Tuning a nanobody against a repressor domain protein

The target, a repressor domain protein: MTENNKTMVTVFESKDFGKVRTVDIDNKIYFCGSDVAKALGYSRPADAITSHCKGVCVLPTPSAGGVQKTKFISEGDVYRLIAHSKLPSAERFESWIFDEVLPTIHKTGSYIAAGSEKTMN

The starting binder, a nanobody of 122 residues: QVQLVESGGGSVQAGGSLRLSCAASGSISGIIVMGWYRQAPGKQRELVAAIWGDGEPDYADFVKGRFTISRDNAKNTVYLQMNSLKPEDTAVYYCKAEAVRRIGKPDDYDYWGQGTQVTVSS

Structure prediction before any mutation:
Amino acid sequence: MTENNKTMVTVFESKDFGKVRTVDIDNKIYFCGSDVAKALGYSRPADAITSHCKGVCVLPTPSAGGVQKTKFISEGDVYRLIAHSKLPSAERFESWIFDEVLPTIHKTGSYIAAGSEKTMN
Amino acid sequence: QVQLVESGGGSVQAGGSLRLSCAASGSISGIIVMGWYRQAPGKQRELVAAIWGDGEPDYADFVKGRFTISRDNAKNTVYLQMNSLKPEDTAVYYCKAEAVRRIGKPDDYDYWGQGTQVTVSS
Repeated sequence: MTENNKTMVTVFESKDFGKVRTVDIDNKIYFCGSDVAKALGYSRPADAITSHCKGVCVLPTPSAGGVQKTKFISEGDVYRLIAHSKLPSAERFESWIFDEVLPTIHKTGSYIAAGSEKTMN
Repeated sequence: QVQLVESGGGSVQAGGSLRLSCAASGSISGIIVMGWYRQAPGKQRELVAAIWGDGEPDYADFVKGRFTISRDNAKNTVYLQMNSLKPEDTAVYYCKAEAVRRIGKPDDYDYWGQGTQVTVSS
């Protein structure tokens, strides 16, 4: 267990799409599958993840009841969910993720602070 | 993988204290959270306390204020200081470590110790 390799959940929020949790696992960015599926209007997020996603990781996250297992999907899986979404807003969601969220993560990764907490806008 | 060895259990009277230890070895770099769970006879295993990689603790409501979870990174060991013990704290206490699980891999990434008995007499 090292501070340098620990997994940190970073939350991005949009008034249109709500909160989307992200995490860095082995220098790759993953997204909370249910957050993405809900933002893209899937009525059954778990089924959408099972049907369309290929790079799923499961990791523990804090919850009100303690520790829960949460599915995170790869960047490619976000594209797969966008491609299968029927919402007109899927193009705006894609732009938010790839024009704002990912670039913000790359800038923050260049300035890894002594503290491990991050707040992203 | 990961091996977890618990110690520190035993019998005490109500109001007493015990300190549990859980030493982790093996491929420990991927562990995200470690914690203590307990199981009384006839009951389901329940979370007692967890400590995350950044050192932040979480406590179950029933033990907050009486127990303290901590970690010594140099020894890869997690501790549970249990004070003001009550007879209802009697249970087998299990250490758990949780890592990232990649779907499609056969391995279980939840690791459990063998458990240590805590018995609190009234």

The site centered on a stretch of target strands running from Val56 to Lys69, with Ile25, Asp26, Tyr30 and the N-terminal region nearby. In the starting model, the nanobody's CDR3 loop lay along target Val56 to Val58 and formed salt bridges with Asp26 and Lys69. CDR1 and CDR2 gathered around target Pro60, and framework Leu47 rested against target Gly66.

Every structure and every effect on binding described here was predicted by computation, and none was measured. Residues are numbered sequentially along each chain, without an antibody numbering scheme. A script chose the substitutions, and each round was compared with the baseline, meaning the best design up to that point.

Round 1. E98D, in CDR3, was predicted to impair binding. The binder's Glu98 had leaned against target Pro60 and formed a salt bridge with Lys69, whereas the Asp variant could not be placed on the target with confidence. Asp keeps the charge but is one methylene shorter, so it may have lacked the reach for these contacts. The baseline kept Glu98.

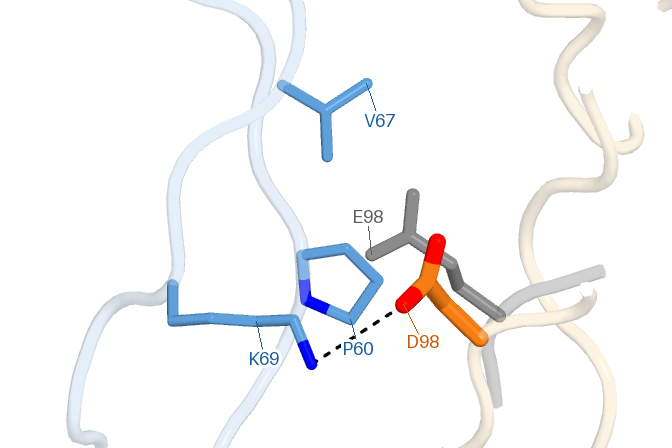
E98D near target Pro60, Val67 and Lys69, with the old side chain in gray, the new one in orange and the target's residues in blue. Only one of the repeated predictions is pictured each time, with dashes for its possible hydrogen bonds; the text goes by what most predictions agree on, which may be fewer bonds.

Round 2. R101L, also in CDR3, came out as a predicted loss. The binder's Arg101 had made a backbone-to-backbone hydrogen bond with target Val58, and with Leu there was no reliable model of the complex. Leu has the same backbone groups to offer, so the contacts did not explain the result. Arg101 stayed.

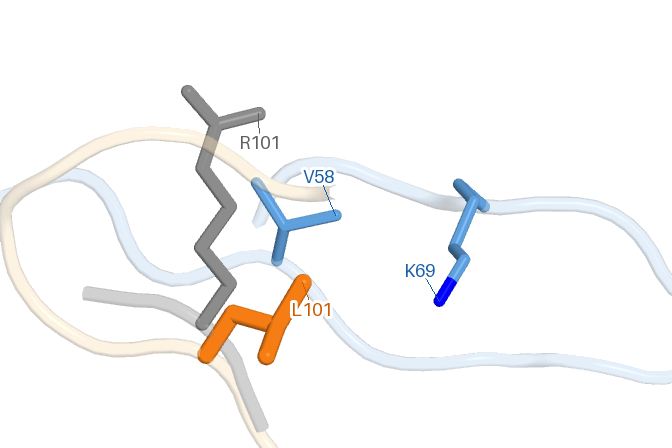
R101L with target Val58 and Lys69.

Round 3. R101Y left predicted binding about the same. The binder's Tyr101 preserved the backbone hydrogen bond to target Val58 and added nonpolar contact with that residue, while binder Val100 lost its contact with target Cys57. The two changes may have offset each other. A positive charge did not seem essential at this position, but Tyr offered no clear advantage and was not adopted.

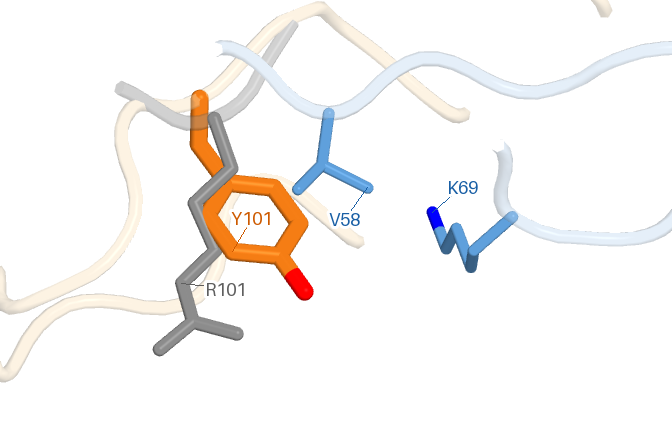
R101Y with target Val58 and Lys69.

Round 4. S29L, in CDR1, was predicted to diminish binding. The binder's Ser29 had no consistent contact with the target, yet the Leu variant had no dependable binding pose. A larger, greasier side chain might have disturbed the loop, though the contacts gave no direct explanation. Ser29 was retained.

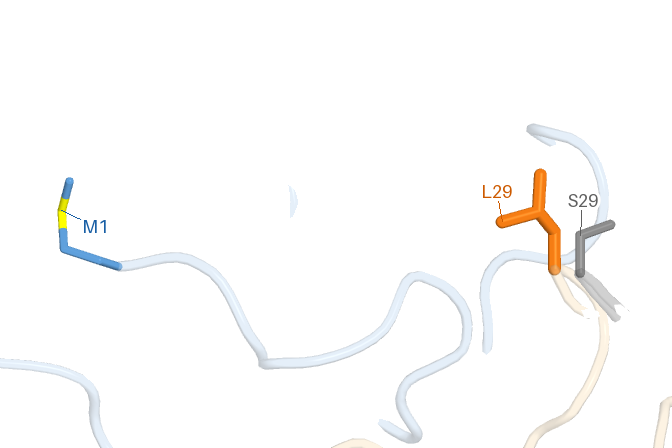
S29L with target Met1.

Round 5. G53D in CDR2 and D110R in CDR3, made together, were computed to be unfavorable. The binder's Gly53 had only grazed target Glu3, while its Asp110 had formed a salt bridge with target Lys69. The position of the double variant on the target was uncertain. Arg110 would put a positive charge next to that lysine, which made it the chemical suspect, but this round alone could not separate the substitutions. The pair was set aside.

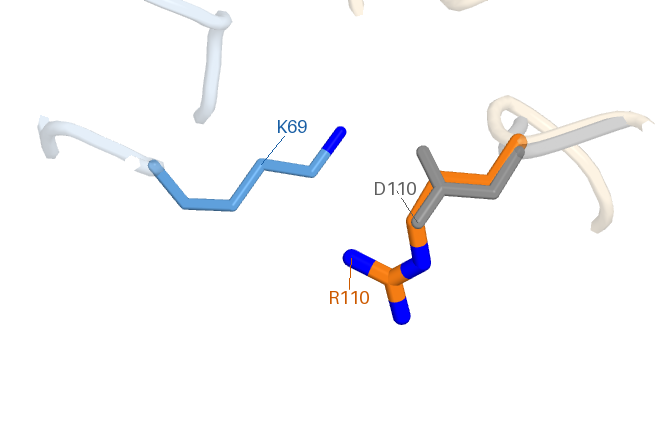
D110R near target Lys69, with the variant laid onto the earlier design's pose.

Round 6. G53D on its own was predicted to boost binding. Where the binder's Gly53 had offered no side chain, Asp53 sat against target Lys6 and made hydrogen bonds to both the backbone and the side chain of Thr7. A carboxylate is a good acceptor for backbone NH and hydroxyl groups, and the neighboring lysine probably suited its charge. The result also pointed to D110R as the source of the previous round's loss. G53D entered the baseline.

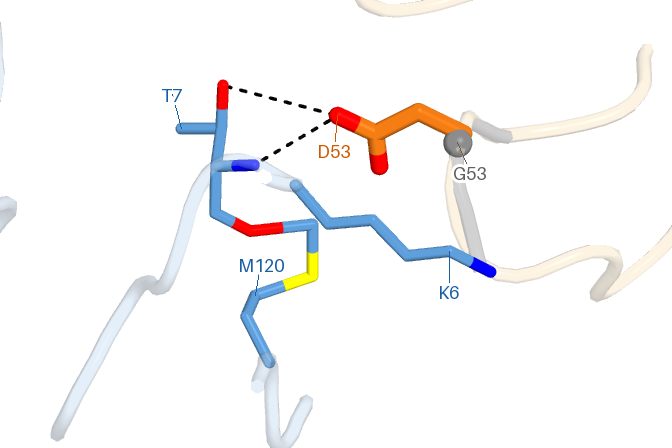
G53D with target Lys6, Thr7 and Met120.

Round 7. Combining I32V in CDR1 with R102F in CDR3 gave a predicted gain. The binder's Ile32 had touched target Thr7, Leu59 and Pro60, and the smaller Val kept Leu59 and Pro60. At binder position 102, Phe gave up the arginine's salt bridge with target Asp26 but stayed against Cys57. An aromatic ring could suit the nonpolar surface there, and a solvent-exposed salt bridge is often worth little. Neither substitution was tested alone, so the credit belonged to the pair, and both were carried forward.

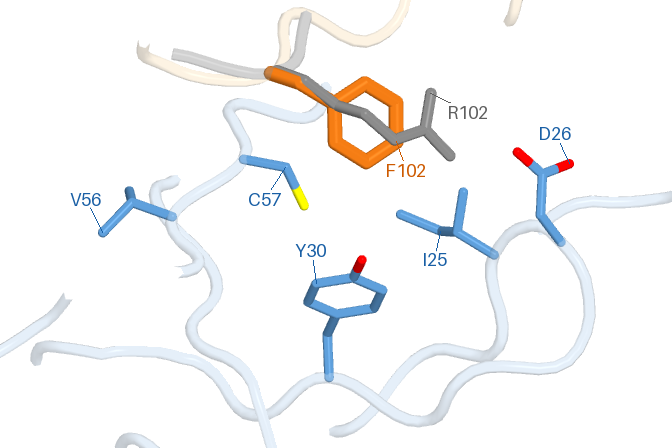
R102F among target Ile25, Asp26, Tyr30, Val56 and Cys57.

Round 8. F102D was predicted to impair binding severely. The binder's Phe102 had rested on target Cys57, and with Asp the complex could no longer be modelled confidently. The substitution removed a broad nonpolar face and introduced a negative charge near target Asp26. Lost packing and repulsion were both plausible causes. The baseline held on to Phe102.

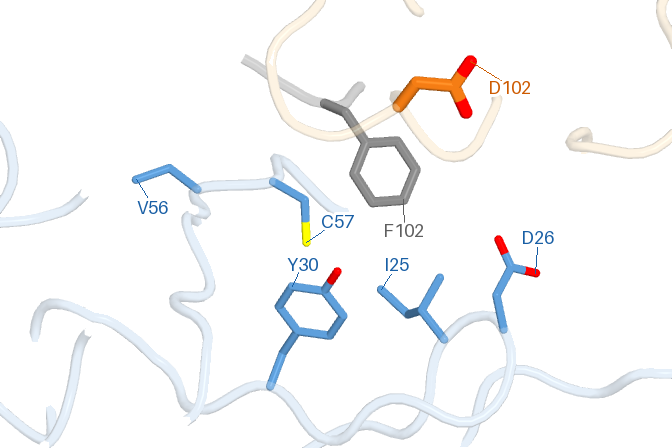
F102D near target Ile25, Asp26, Tyr30, Val56 and Cys57, with the variant laid onto the earlier design's pose.

Round 9. With R101D, the predicted loss was large. In this baseline, the binder's Arg101 lay against target Val58 as well as hydrogen bonding to its backbone, and the Asp variant yielded no trustworthy pose. A short, charged side chain is a poor cover for valine and tends to disfavor strand conformations. Since Tyr had been tolerated and Leu had not, the position may have preferred a long or flat side chain over mere hydrophobicity. Arg101 remained.

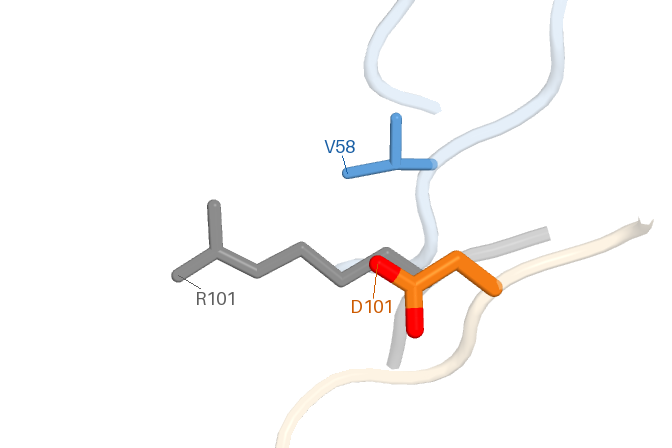
R101D with target Val58.

Round 10. D110E was computed to be favorable. Like the Asp before it, the binder's Glu110 formed a salt bridge with target Lys69. Elsewhere, binder Phe102 gained contact with target Ile25, while binder Asp53 and Glu98 lost their packing against target Thr7 and Pro60, respectively. The extra methylene may have let CDR3 settle differently while holding the charge pair, although this mixed exchange did not fully account for the gain. Glu110 joined the baseline.

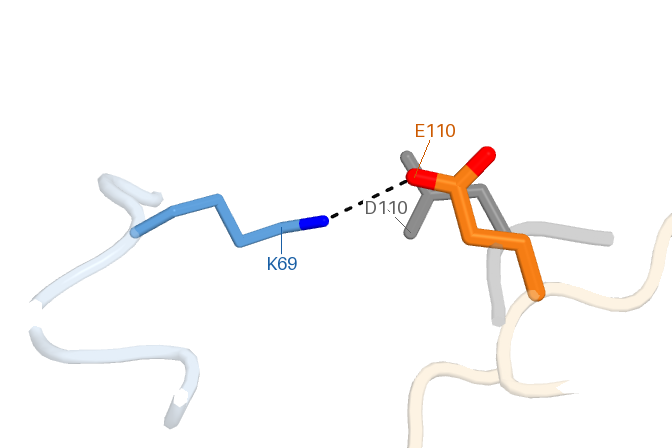
D110E with target Lys69.

Round 11. I103M, in CDR3, was predicted to diminish binding. The binder's Ile103 had made a backbone hydrogen bond with target Val56 and nestled against both Val56 and Val58. Met kept the hydrogen bond and the Val56 contact but lost Val58. The branched, strand-favoring shape of Ile probably spanned the two valines better than a flexible, unbranched chain could. Ile103 was kept.

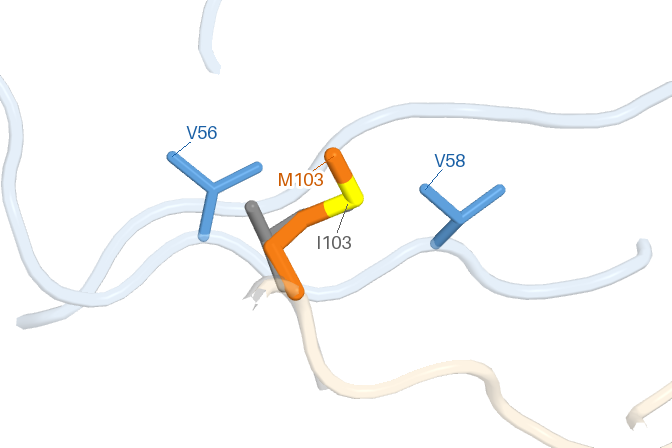
I103M with target Val56 and Val58.

Round 12. For D53S, the computed effect was unfavorable. The binder's Asp53 had contacted target Lys6 and hydrogen bonded to Thr7, and Ser traded all of this for a hydrogen bond to the backbone of target Asn5. Binder Glu98 regained its contact with target Pro60, but that did not make up the difference. Taken with the earlier Gly, the result suggested that this spot rewarded the reach and charge of a carboxylate. Asp53 stayed in place.

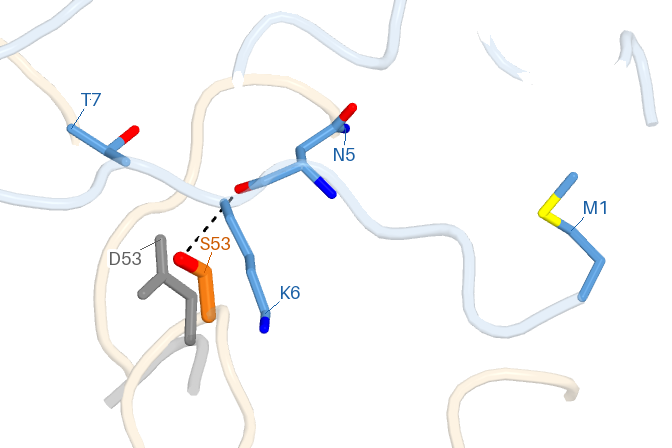
D53S with target Met1, Asn5, Lys6 and Thr7.

Round 13. F102I registered as a predicted loss. The binder's Phe102 had covered target Ile25 and Cys57, whereas Ile only brushed Val56 and Cys57. Binder Leu47 also lost its contact with target Gly66. Nonpolar character alone was apparently not enough here, and the ring's length and breadth probably mattered. The baseline was unchanged.

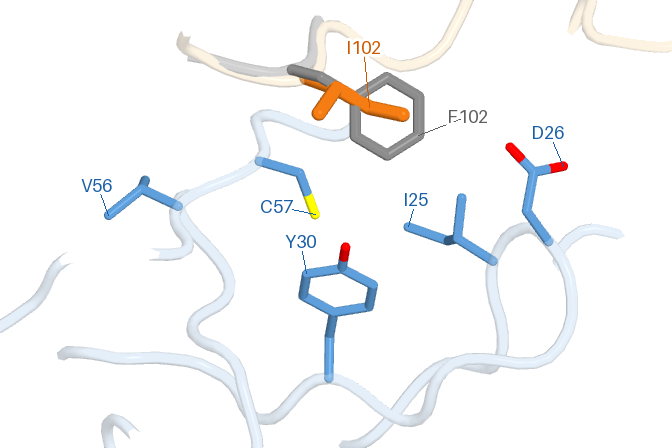
F102I among target Ile25, Asp26, Tyr30, Val56 and Cys57.

Round 14. W52F, in CDR2, made no appreciable difference to predicted binding. The binder's Trp52 had spread across target Pro60, Thr61, Pro62 and Val67, and Phe kept all but Pro60. Binder Asp53 regained packing with target Thr7 and binder Asp58 gained a hydrogen bond to the backbone of target Gly66, while binder Ser29 lost a backbone hydrogen bond it had by then formed with target Asn5. Either ring seemed to serve on this proline-rich surface, and Trp52 was left in place.

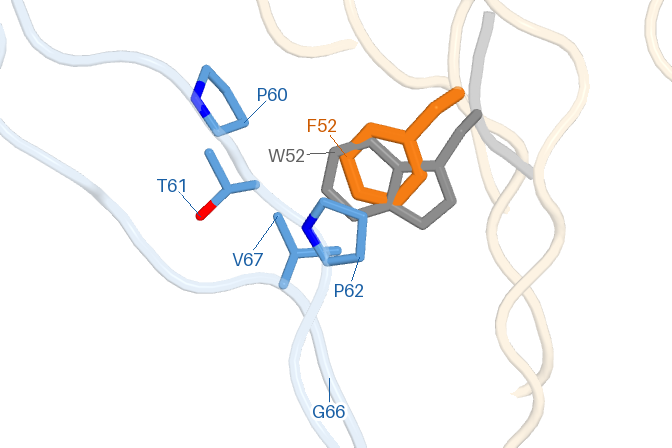
W52F with target Pro60, Thr61, Pro62, Gly66 and Val67.

Round 15. V32M together with F102I was predicted to impair binding sharply. In the baseline, binder Val32 touched target Leu59, and binder Phe102 touched target Ile25 and Cys57. No convincing pose emerged for the double variant. F102I alone had caused a smaller loss from the same baseline, so Met32 appeared to add harm, at least in this combination, perhaps by crowding a space that had accommodated Val and Ile. Neither substitution was kept.

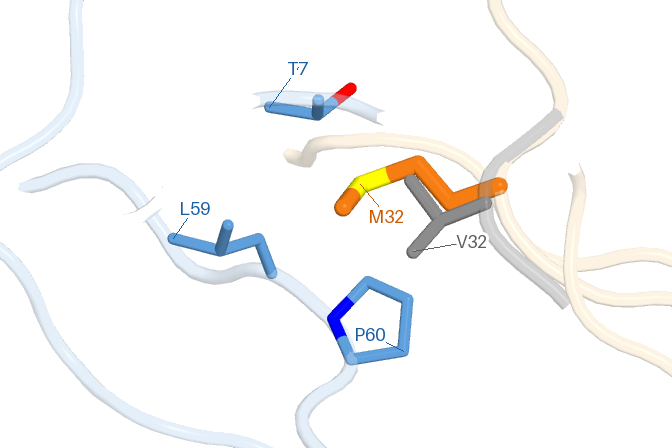
V32M with target Thr7, Leu59 and Pro60.

Round 16. I28V, in CDR1, was computed to be roughly neutral. The binder's Ile28 had only skimmed target Met1, and Val made no lasting contact. Binder Asp53 and Glu98 recovered their packing against target Thr7 and Pro60 without a clear net benefit. The position seemed peripheral, and the baseline kept Ile28.

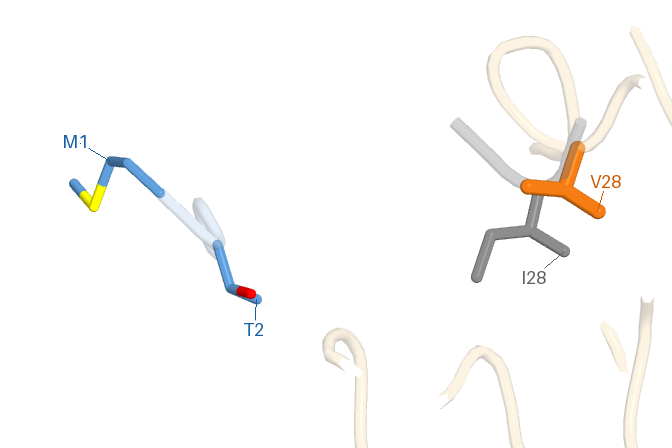
I28V with target Met1 and Thr2.

The best design overall was the baseline established in round 10, carrying I32V, G53D, R102F and D110E. It was predicted to improve binding greatly over the start, although its modelled interface was only moderately confident.

Its sequence: QVQLVESGGGSVQAGGSLRLSCAASGSISGIVVMGWYRQAPGKQRELVAAIWDDGEPDYADFVKGRFTISRDNAKNTVYLQMNSLKPEDTAVYYCKAEAVRFIGKPDDYEYWGQGTQVTVSS

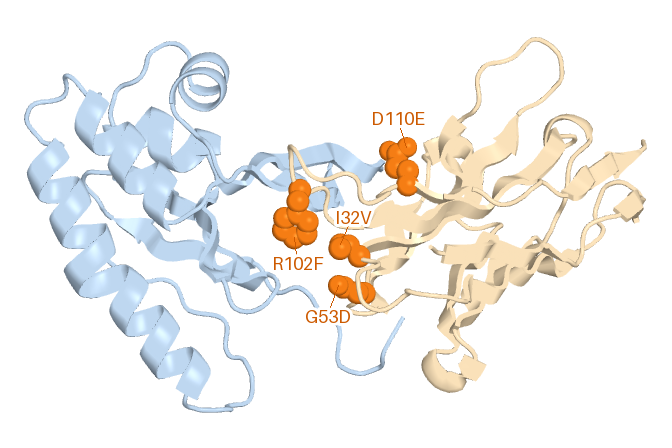
The whole final complex, with the target in pale blue, the binder in pale orange and the side chains that differ from the start as orange spheres.

Against this target, the predictions favored a CDR3 that ran along the Val56 to Val58 strand, held by backbone hydrogen bonds from binder residues 101 and 103. Position 101 accepted Arg or Tyr, and position 103 did better with branched Ile than with Met. Between them, position 102 favored Phe over Ile or Asp, with its ring joining binder Val100 against target Ile25 and Cys57.

The models also favored acidic side chains of suitable length: Glu at binder positions 98 and 110 for target Lys69, and Asp at 53 for target Lys6 and Thr7. An aromatic residue at binder position 52, either Trp or Phe, covered the surface around target Pro62 and Val67, while a compact branched residue at 32 sat against target Leu59.

The changes to avoid, according to these predictions, were Asp at binder positions 101 or 102 above all, followed by Leu at 29 or 101, shorter side chains at 53 or 98, and a positive charge at 110 facing target Lys69. Met at 32 also looked unfavorable, though it was tested only alongside another substitution.